Mutations in an antibody Fv directed at a bacterial four helix bundle protein

The site on this bacterial four helix bundle protein mixes arginines and lysines with aliphatic and aromatic side chains. A binder must accommodate positive charges, which are costly to strip of water, while fitting against the nonpolar helical surface between them.

Target: MARARYDLEDRLIDFAVQVCLLIDRFPSTPIAKHVATQITRSGTSPFANYGEAQGAESRQDFVHKLRVCLKELRETQAWLKFVQRMNLCPDDVVAVREECNELVAIVVASVRTASGKCKMSNVQ

Starting Fv: VH: QITLKESGPTLVKPTQTLTLTCTVSGFSLTDDDVNWIRQPPGKALEWLGVILAEGGKDYNAAFMSRLTITKDNSKNQVVLTMNNMDPVDTATYYCARIDLETALEAFDYWGQGTLVTVSS VL: DIQMTQSPSSLSASVGDRVTITCKASQDIIFFLAWYQQKPGKAPKLLIYDADDRFTGVPDRFSGSGYGTDFTFTISSLQPEDIATYFCQQYKSDTDTFGQGTKLEIK

Backbone model:
């Protein structure tokens, strides 16, 4: 089956860019610098882990790497909530939070599909 | 209607192996993670371990030397095995779900629990 | 392991009172904290997740707040059916840990 021209890896990279662009607008306060450091790591890690999942050596390895991607997206989700609550960015963070929520849902669906394939290969 | 139900012996002698079964309904074991948690009388809950939707396992380090969690997806069953039981292991044992759809890592549905007493 | 310290350990209040319970984590857990209600002889029920998000079907009188290491659970107007023990749980680390609980009674 042919993939769409814009795939999940591209979307995760674009999300990382969106996060980095928010950070550029943070004030120079100690808390904002702390958050910037944390969300830079957690916000850029998902596309790297998803890329590793696509090169996985087994289904178990694939799902493990998806779970790492998911954990990093969840941490980023928490930091984005903090950014909004503390009003650390003059730009509206809501759109970035919504994209993060959608990416979480997509990766969850990927984990479930991979888990179900083991079941389906033994039944039907 | 999502349900979890623990079953197994209620009395175990010291040094024996405990085997508990969690039977689930309303969701697939390939969709969500199932955890085991226990509560000693009058004390805090203790997380024991998890079996993931894809079959991976993770255990609390305090118990991992004597703890095994397995599942049979087609039977909707998750099995806890705990070796070398001691009277301090007397507790109510629960199985609980993590719903992956919300990406929530809190336990949204719990079984009613089963009290396991370890005594001579 | 991340230790969760709850206070108070027990609390008596009147119907209609505002009740506040706190949890302190030994390490930064960001927002990865849940609150549970456990009635006598029953399993815990999830009330609050991610520090301040109400779980589906949970009444508005239950709320949570906090970030980092200091978290607060509030019942805005205590009802008779709220007699229970309340627990916090952190899920930032790979090993979940729970507070020791707060037993809530009605005067």
């Amino acid at each position: 089956m042919a993939r769409a021209r814009y795939d999940l890896e591209d979307r995760l990279i674009d999300f990382a860019v969106q996060v980095c662009l928010l950070i550029d607008r943070f004030p120079s306060t100690p808390i904002a610098k702390h958050v910037a450091t944390q969300i830079t790591r957690s916000g850029t890690s998902p596309f790297a882990n998803y890329g590793e999942a696509q090169g996985a050596e087994s289904r178990q390895d694939f799902v493990h790497k998806l779970r790492v991607c998911l954990k990093e997206l969840r941490e980023t989700q928490a930091w984005l909530k903090f950014v909004q609550r503390m009003n650390l960015c003059p730009d509206d963070v809501v759109a970035v939070r919504e994209e993060c929520n959608e990416l979480v849902a997509i990766v969850v669906a990927s984990v479930r599909t991979a888990s179900g394939k083991c079941k389906m290969s033994n039944v039907q | 209607q999502i349900t979890l139900k623990e079953s197994g012996p209620t009395l175990v002698k010291p040094t024996q192996t405990l085997t508990l079964t969690c039977t689930v309904s309303g969701f697939s074991l390939t969709d969500d993670d199932v955890n085991w948690i226990r509560q000693p009388p009058g004390k805090a809950l203790e997380w024991l371990g998890v079996i993931l939707a894809e079959g991976g396992k993770d255990y609390n380090a305090a118990f991992m030397s004597r703890l095994t969690i397995t599942k049979d997806n087609s039977k909707n069953q998750v099995v806890l095995t705990m070796n070398n039981m001691d009277p301090v292991d007397t507790a109510t044992y629960y199985c609980a779900r993590i719903d992956l759809e919300t990406a929530l890592e809190a336990f949204d549905y719990w079984g009613q629990g089963t009290l396991v007493t370890v005594s001579s | 392991d991340i230790q969760m310290t709850q206070s108070p350990s027990s609390l008596s209040a009147s119907v209609g009172d505002r009740v506040t319970i706190t949890c302190k984590a030994s390490q930064d857990i960001i927002f990865f904290l849940a609150w549970y209600q456990q009635k006598p002889g029953k399993a815990p029920k999830l009330l609050i997740y991610d520090a301040d998000d109400r779980f589906t079907g949970v009444p508005d009188r239950f709320s949570g707040s906090g970030y980092g290491t200091d978290f607060t659970f509030t019942i805005s107007s205590l009802q008779p059916e709220d007699i229970a023990t309340y627990f916090c749980q952190q899920y930032k680390s790979d090993t979940d840990t729970f507070g020791q609980g707060t037993k809530l009674e009605i005067k």

All structures and effects on binding described here come from computation rather than experiment. Numbering is sequential along each chain. Binder residues carry the prefix VH or VL, and target residues carry none.

In the starting design, the first incumbent, VH carboxylates pair with R67 and R112, and VL carboxylates with K71, R74, K81 and R85. Hydrophobic CDR-L1 side chains lie along the stretch from E75 to F82.

1. VH A53L in CDR-H2 and VH A103F in CDR-H3 together give a large predicted loss. In the incumbent, VH A53 grazes R67 and S115, while VH A103 rests against R74 with a backbone hydrogen bond. The variant cannot be placed reliably. Crowding is plausible, but neither mutation can be singled out.

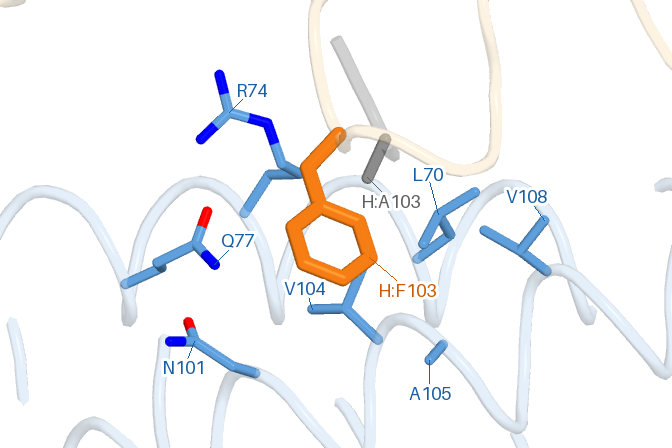
VH A103F is shown with L70, R74, V104 and neighbouring residues, with the old side chain gray, the new one orange and the target's residues blue. Each close-up shows one of several predicted models, with close polar atoms joined by dashes; the description keeps to bonds found in a majority of the models.

2. VH S28Y in CDR-H1 is predicted to be neutral and is not kept. Neither serine nor tyrosine engages the target consistently, so the ring apparently finds nothing to cover. Elsewhere, VL F31 loses contact with A78 at no evident cost.

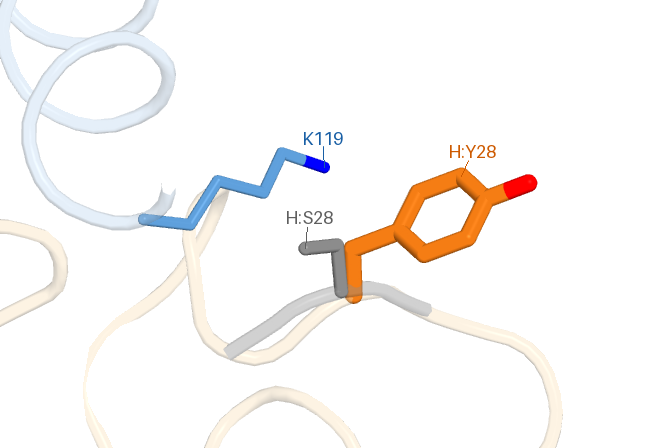
VH S28Y is shown with target K119.

3. With VH E54Q in CDR-H2 and VH E101Q in CDR-H3, computed binding goes down sharply. The glutamates form salt bridges with R67 and R112 respectively, and VH E54 also contacts V63 and S115. No dependable binding orientation emerges for the variant. Glutamine preserves size but removes charge, which suggests that at least one of these charges matters.

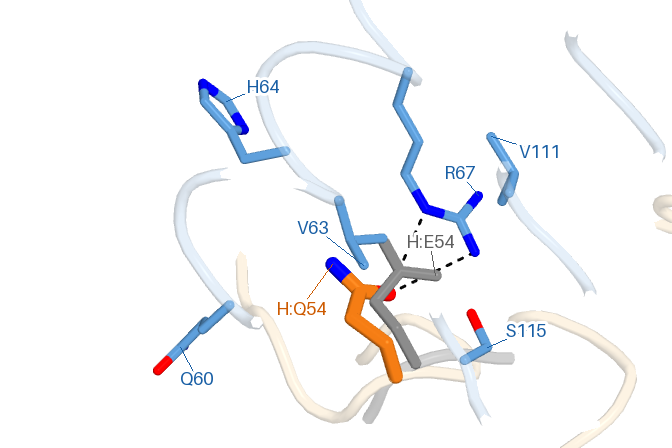
VH E54Q is shown among target residues including V63, R67 and S115.

4. VL F31L in CDR-L1 is expected to help, and this variant becomes the incumbent. Phenylalanine lies against A78, K81 and F82, whereas leucine retains only K81, and VH T30 also loses S115. The smaller side chain may fit more easily against the helix, but the contacts alone do not explain the gain.

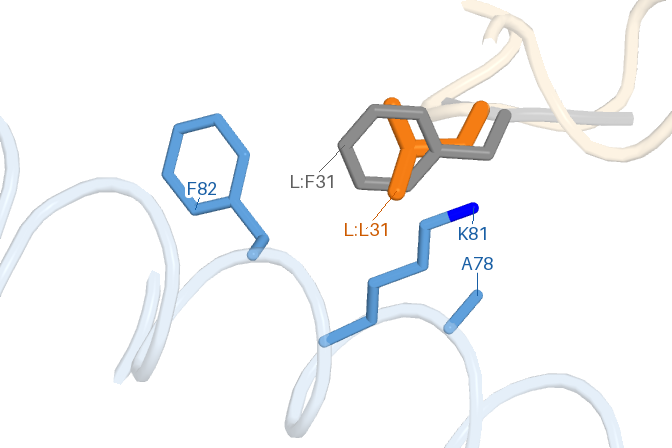
VL F31L is shown with target A78, K81 and F82.

5. Combining VL F32E in CDR-L1 with VL D53Y in CDR-L2 makes the modelled interaction much weaker. VL F32 covers R74, E75 and A78, whereas glutamate only brushes R74 and the like-charged E75. VL Y53 touches K81 and hydrogen-bonds to R97 but gives up the aspartate's salt bridge to K81. R74 loses its bridge to VL D50 and gains a backbone hydrogen bond with VH L100. Lost packing and lost charge pairing may both contribute.

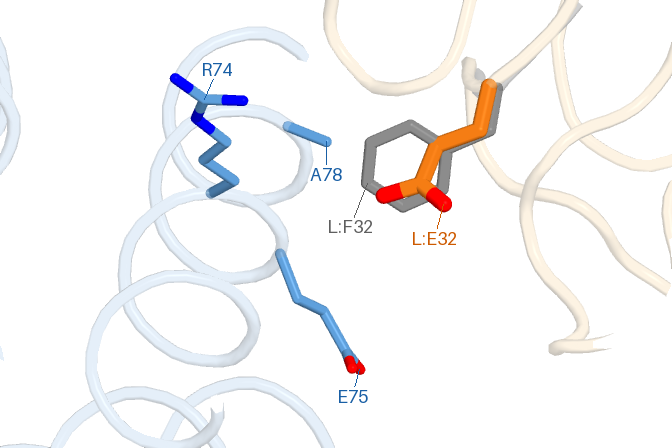
VL F32E is shown with target R74, E75 and A78.

6. VH E101D in CDR-H3 leaves computed binding essentially unchanged, and the incumbent stays. The shorter carboxylate still pairs with R112, although VH L100 loses contact with R67. Either acid appears adequate here.

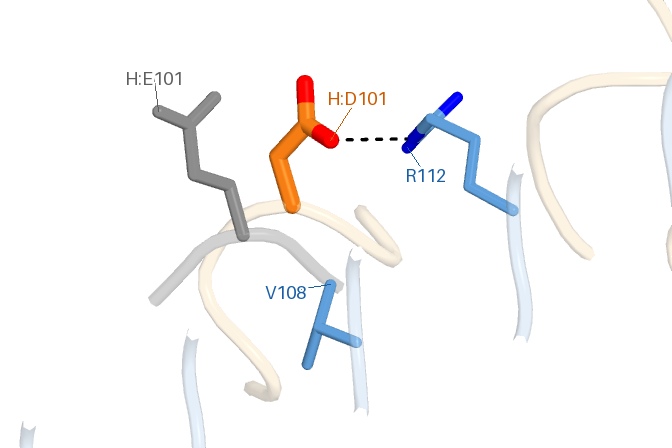
VH E101D is shown with target V108 and R112.

7. VL K92R in CDR-L3 is predicted to be neutral and is not adopted. Lysine makes only glancing contact with K71 and E75, while arginine forms a salt bridge with E75. The cost of desolvating the new pair may cancel its attraction.

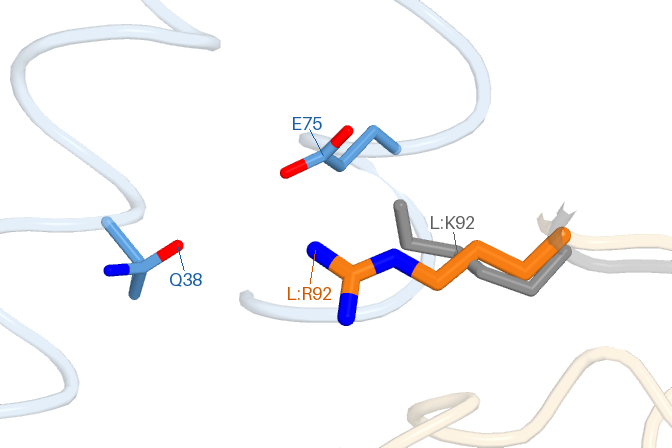
VL K92R is shown with target Q38 and E75.

8. VL L31M in CDR-L1 with VL D52K in CDR-L2 is expected to hurt greatly. Methionine extends the leucine's K81 contact to A78 and F82. Lysine forfeits the aspartate's bridges to K81 and R85 and sets a positive charge against R85. VL D50 gains a bridge to K81, but VL I30 loses E75, and VL F32 loses R74 and E75. Charge reversal is a plausible cause, though it is not tested alone.

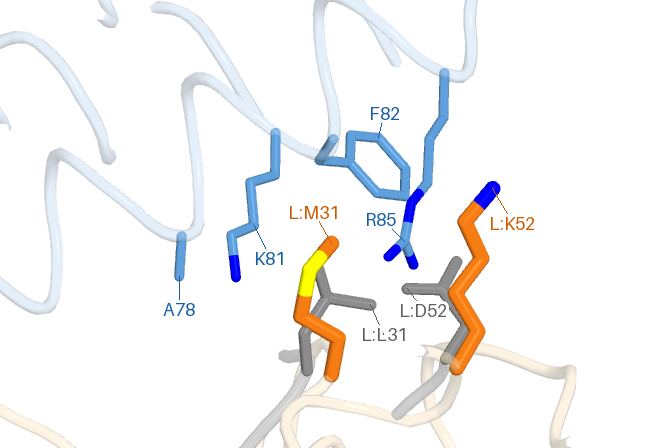
VL L31M and VL D52K are shown with target A78, K81, F82 and R85.

9. VH D33Q in CDR-H1 and VH L100W in CDR-H3 are jointly predicted to be strongly deleterious. Both original residues engage R67, the aspartate through a salt bridge and the leucine through packing. The variant's placement is too uncertain to assign contacts. The missing charge, the bulky indole or both could be responsible.

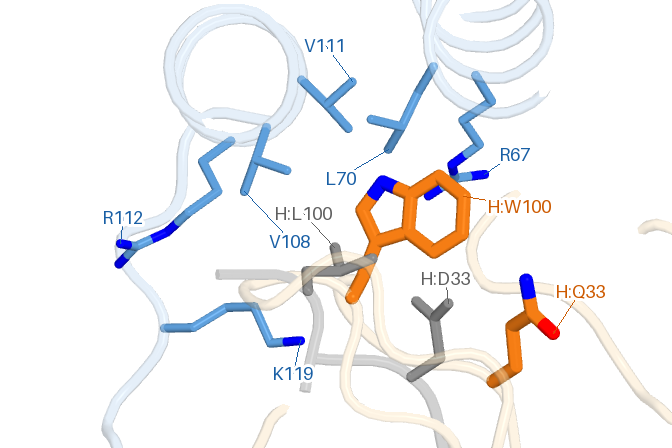
VH L100W and VH D33Q are shown among target residues including R67, V108, V111 and R112.

10. With VH K57T in CDR-H2 and VL D96Y in CDR-L3, computed binding goes up, and both mutations are carried forward. Neither position has a persistent target contact before or after, and the only addition is VH T30 against G116. The effect may be indirect, perhaps through loop conformation, and cannot be assigned to either mutation.

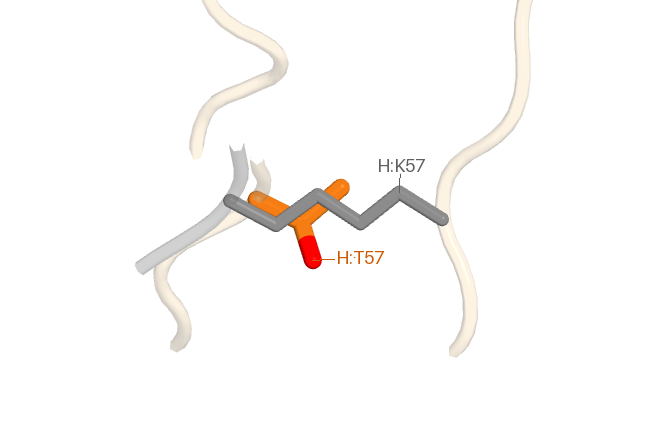
VH K57T is shown, with no target residue near enough to draw.

11. VH L52W in CDR-H2 together with VL K92R in CDR-L3 brings a predicted loss. Tryptophan lies against R67 as leucine does, and arginine again pairs with E75. VL I30 gains A78, but VL L31 loses it, VH L100 leaves R67, and the bridge from VL D50 to R74 breaks. Because VL K92R alone is neutral in an earlier background, the tryptophan's bulk is the likelier cause.

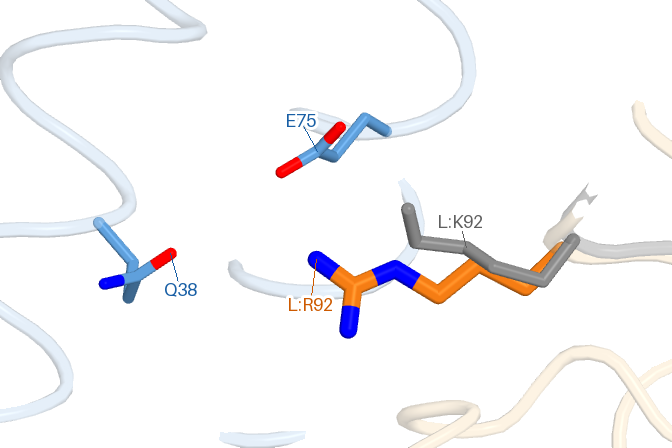
VL K92R is drawn in this double variant with target Q38 and E75.

12. When VH E54I in CDR-H2 accompanies VL F32Y in CDR-L1, the modelled interaction gets far weaker. The Fv sits differently on the target. VH I54 meets F82 in place of the glutamate's partners V63, R67 and S115, while VL Y32 trades R74, E75 and A78 for Q77, N101 and V104. As in variant 3, removing the bridge to R67 may release an anchor, although a second mutation again clouds the inference.

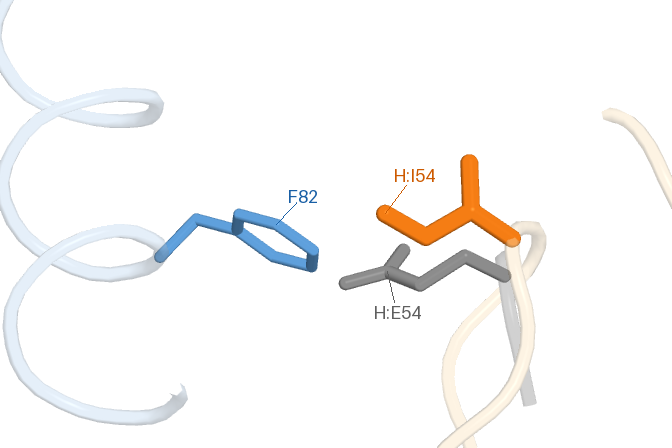
VH E54I is shown with target F82, with the old binder superimposed on the new pose.

13. VH E105G in CDR-H3 and VL Y91Q in CDR-L3 yield a predicted gain, and both enter the incumbent. Glycine gives up the glutamate's bridge to K71. Tyrosine skims K71 and R74, and glutamine skims only R74. Nearby, VH E101 now lies against A105 and V108, and VH L104 against L70, while VH A103 and VL F32 release R74. The smaller residues may together let CDR-H3 settle onto nonpolar surface.

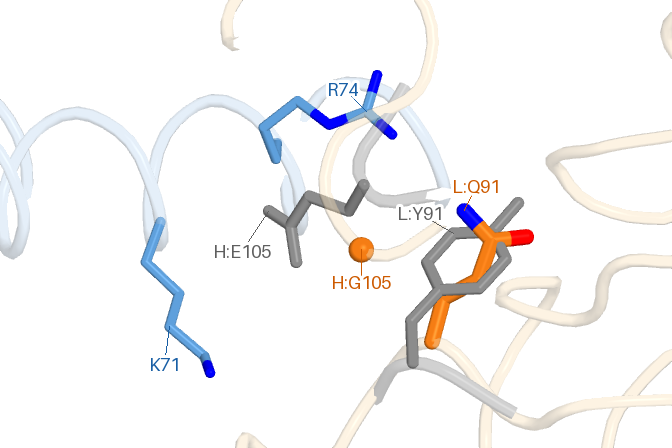
VL Y91Q and VH E105G are shown with target K71 and R74.

14. The reversions VH G105E in CDR-H3 and VL L31F in CDR-L1 send computed binding down steeply. Glutamate, like glycine, finds no lasting partner, and the contacts of VH E101 with A105 and VH L104 with L70 disappear. Phenylalanine keeps A78 but exchanges K81 for W79 and F82. The result agrees with variants 4 and 13, without revealing each reversion's share.

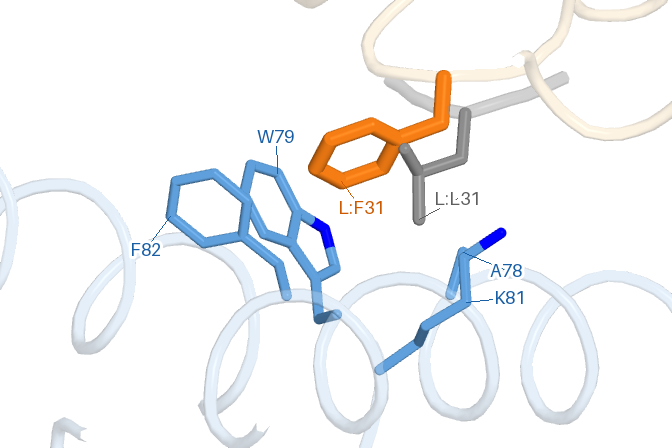
VL L31F is shown with target A78, W79, K81 and F82.

15. VL I30M in CDR-L1 is predicted to be deleterious, so isoleucine stays. Both side chains contact E75 and W79. Framework residue VL Y67 gains W79, while VH L100 loses V111. The local contacts offer little explanation, though flexible methionine may cost more to immobilize than branched isoleucine.

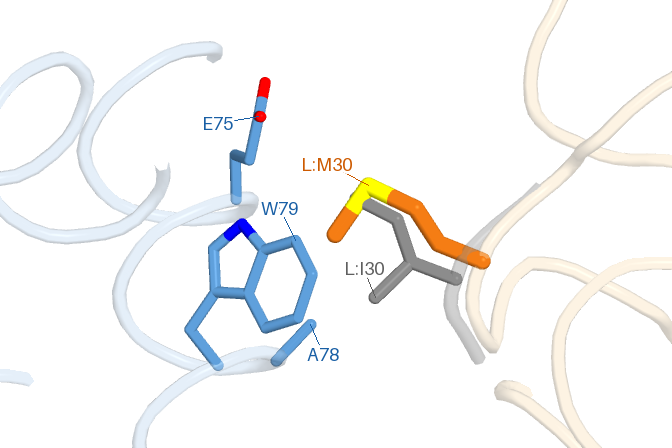
VL I30M is shown with target E75, A78 and W79.

The best design overall is variant 13, whose predicted binding is far stronger than that of the starting Fv and whose interface is modelled with confidence. It carries VH K57T, VH E105G, VL F31L, VL Y91Q and VL D96Y.

Final Fv: VH: QITLKESGPTLVKPTQTLTLTCTVSGFSLTDDDVNWIRQPPGKALEWLGVILAEGGTDYNAAFMSRLTITKDNSKNQVVLTMNNMDPVDTATYYCARIDLETALGAFDYWGQGTLVTVSS VL: DIQMTQSPSSLSASVGDRVTITCKASQDIILFLAWYQQKPGKAPKLLIYDADDRFTGVPDRFSGSGYGTDFTFTISSLQPEDIATYFCQQQKSDTYTFGQGTKLEIK

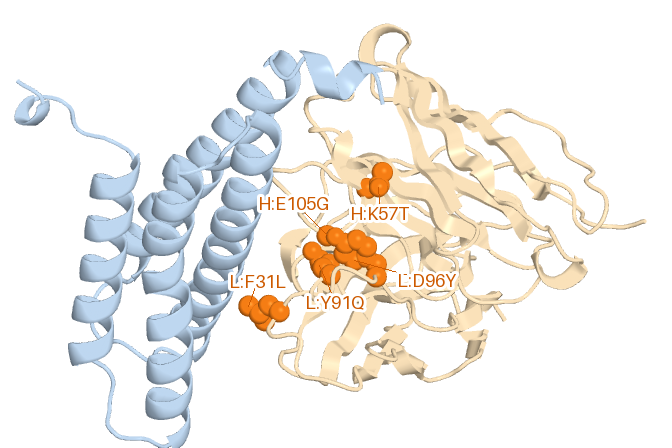
The whole final complex is shown with the target pale blue, the binder pale orange and the side chains that differ from the start as orange spheres.

The predictions favor a binder that meets this target's positive charges with carboxylates. VH D33 and VH E54 pair with R67, and VH D32 and VH D99 with R112. VL D94 pairs with K71, VL D50 with R74, VL D53 with K81, and VL D52 with both K81 and R85. Support for these acids comes from modelled contacts and double mutations, so their individual weights are unknown. Not every salt bridge pays, since the one from VH 105 to K71 is dispensable and one added to E75 brings no predicted benefit.

Between the charges, the predictions favor medium-sized aliphatic side chains, namely leucine at VH 52, VH 100, VH 104 and VL 31 and isoleucine at VL 30. The rings of VL F32 and VL Y67 cover A78 and F82 respectively. Glycine at VH 105 with glutamine at VL 91 is favored as a pair, as is threonine at VH 57 with tyrosine at VL 96. The changes to avoid are neutralizing or reversing the acids facing R67, K81 and R85, placing phenylalanine at VL 31 or methionine at VL 30, and probably adding bulk at VH 52, VH 53, VH 100 or VH 103.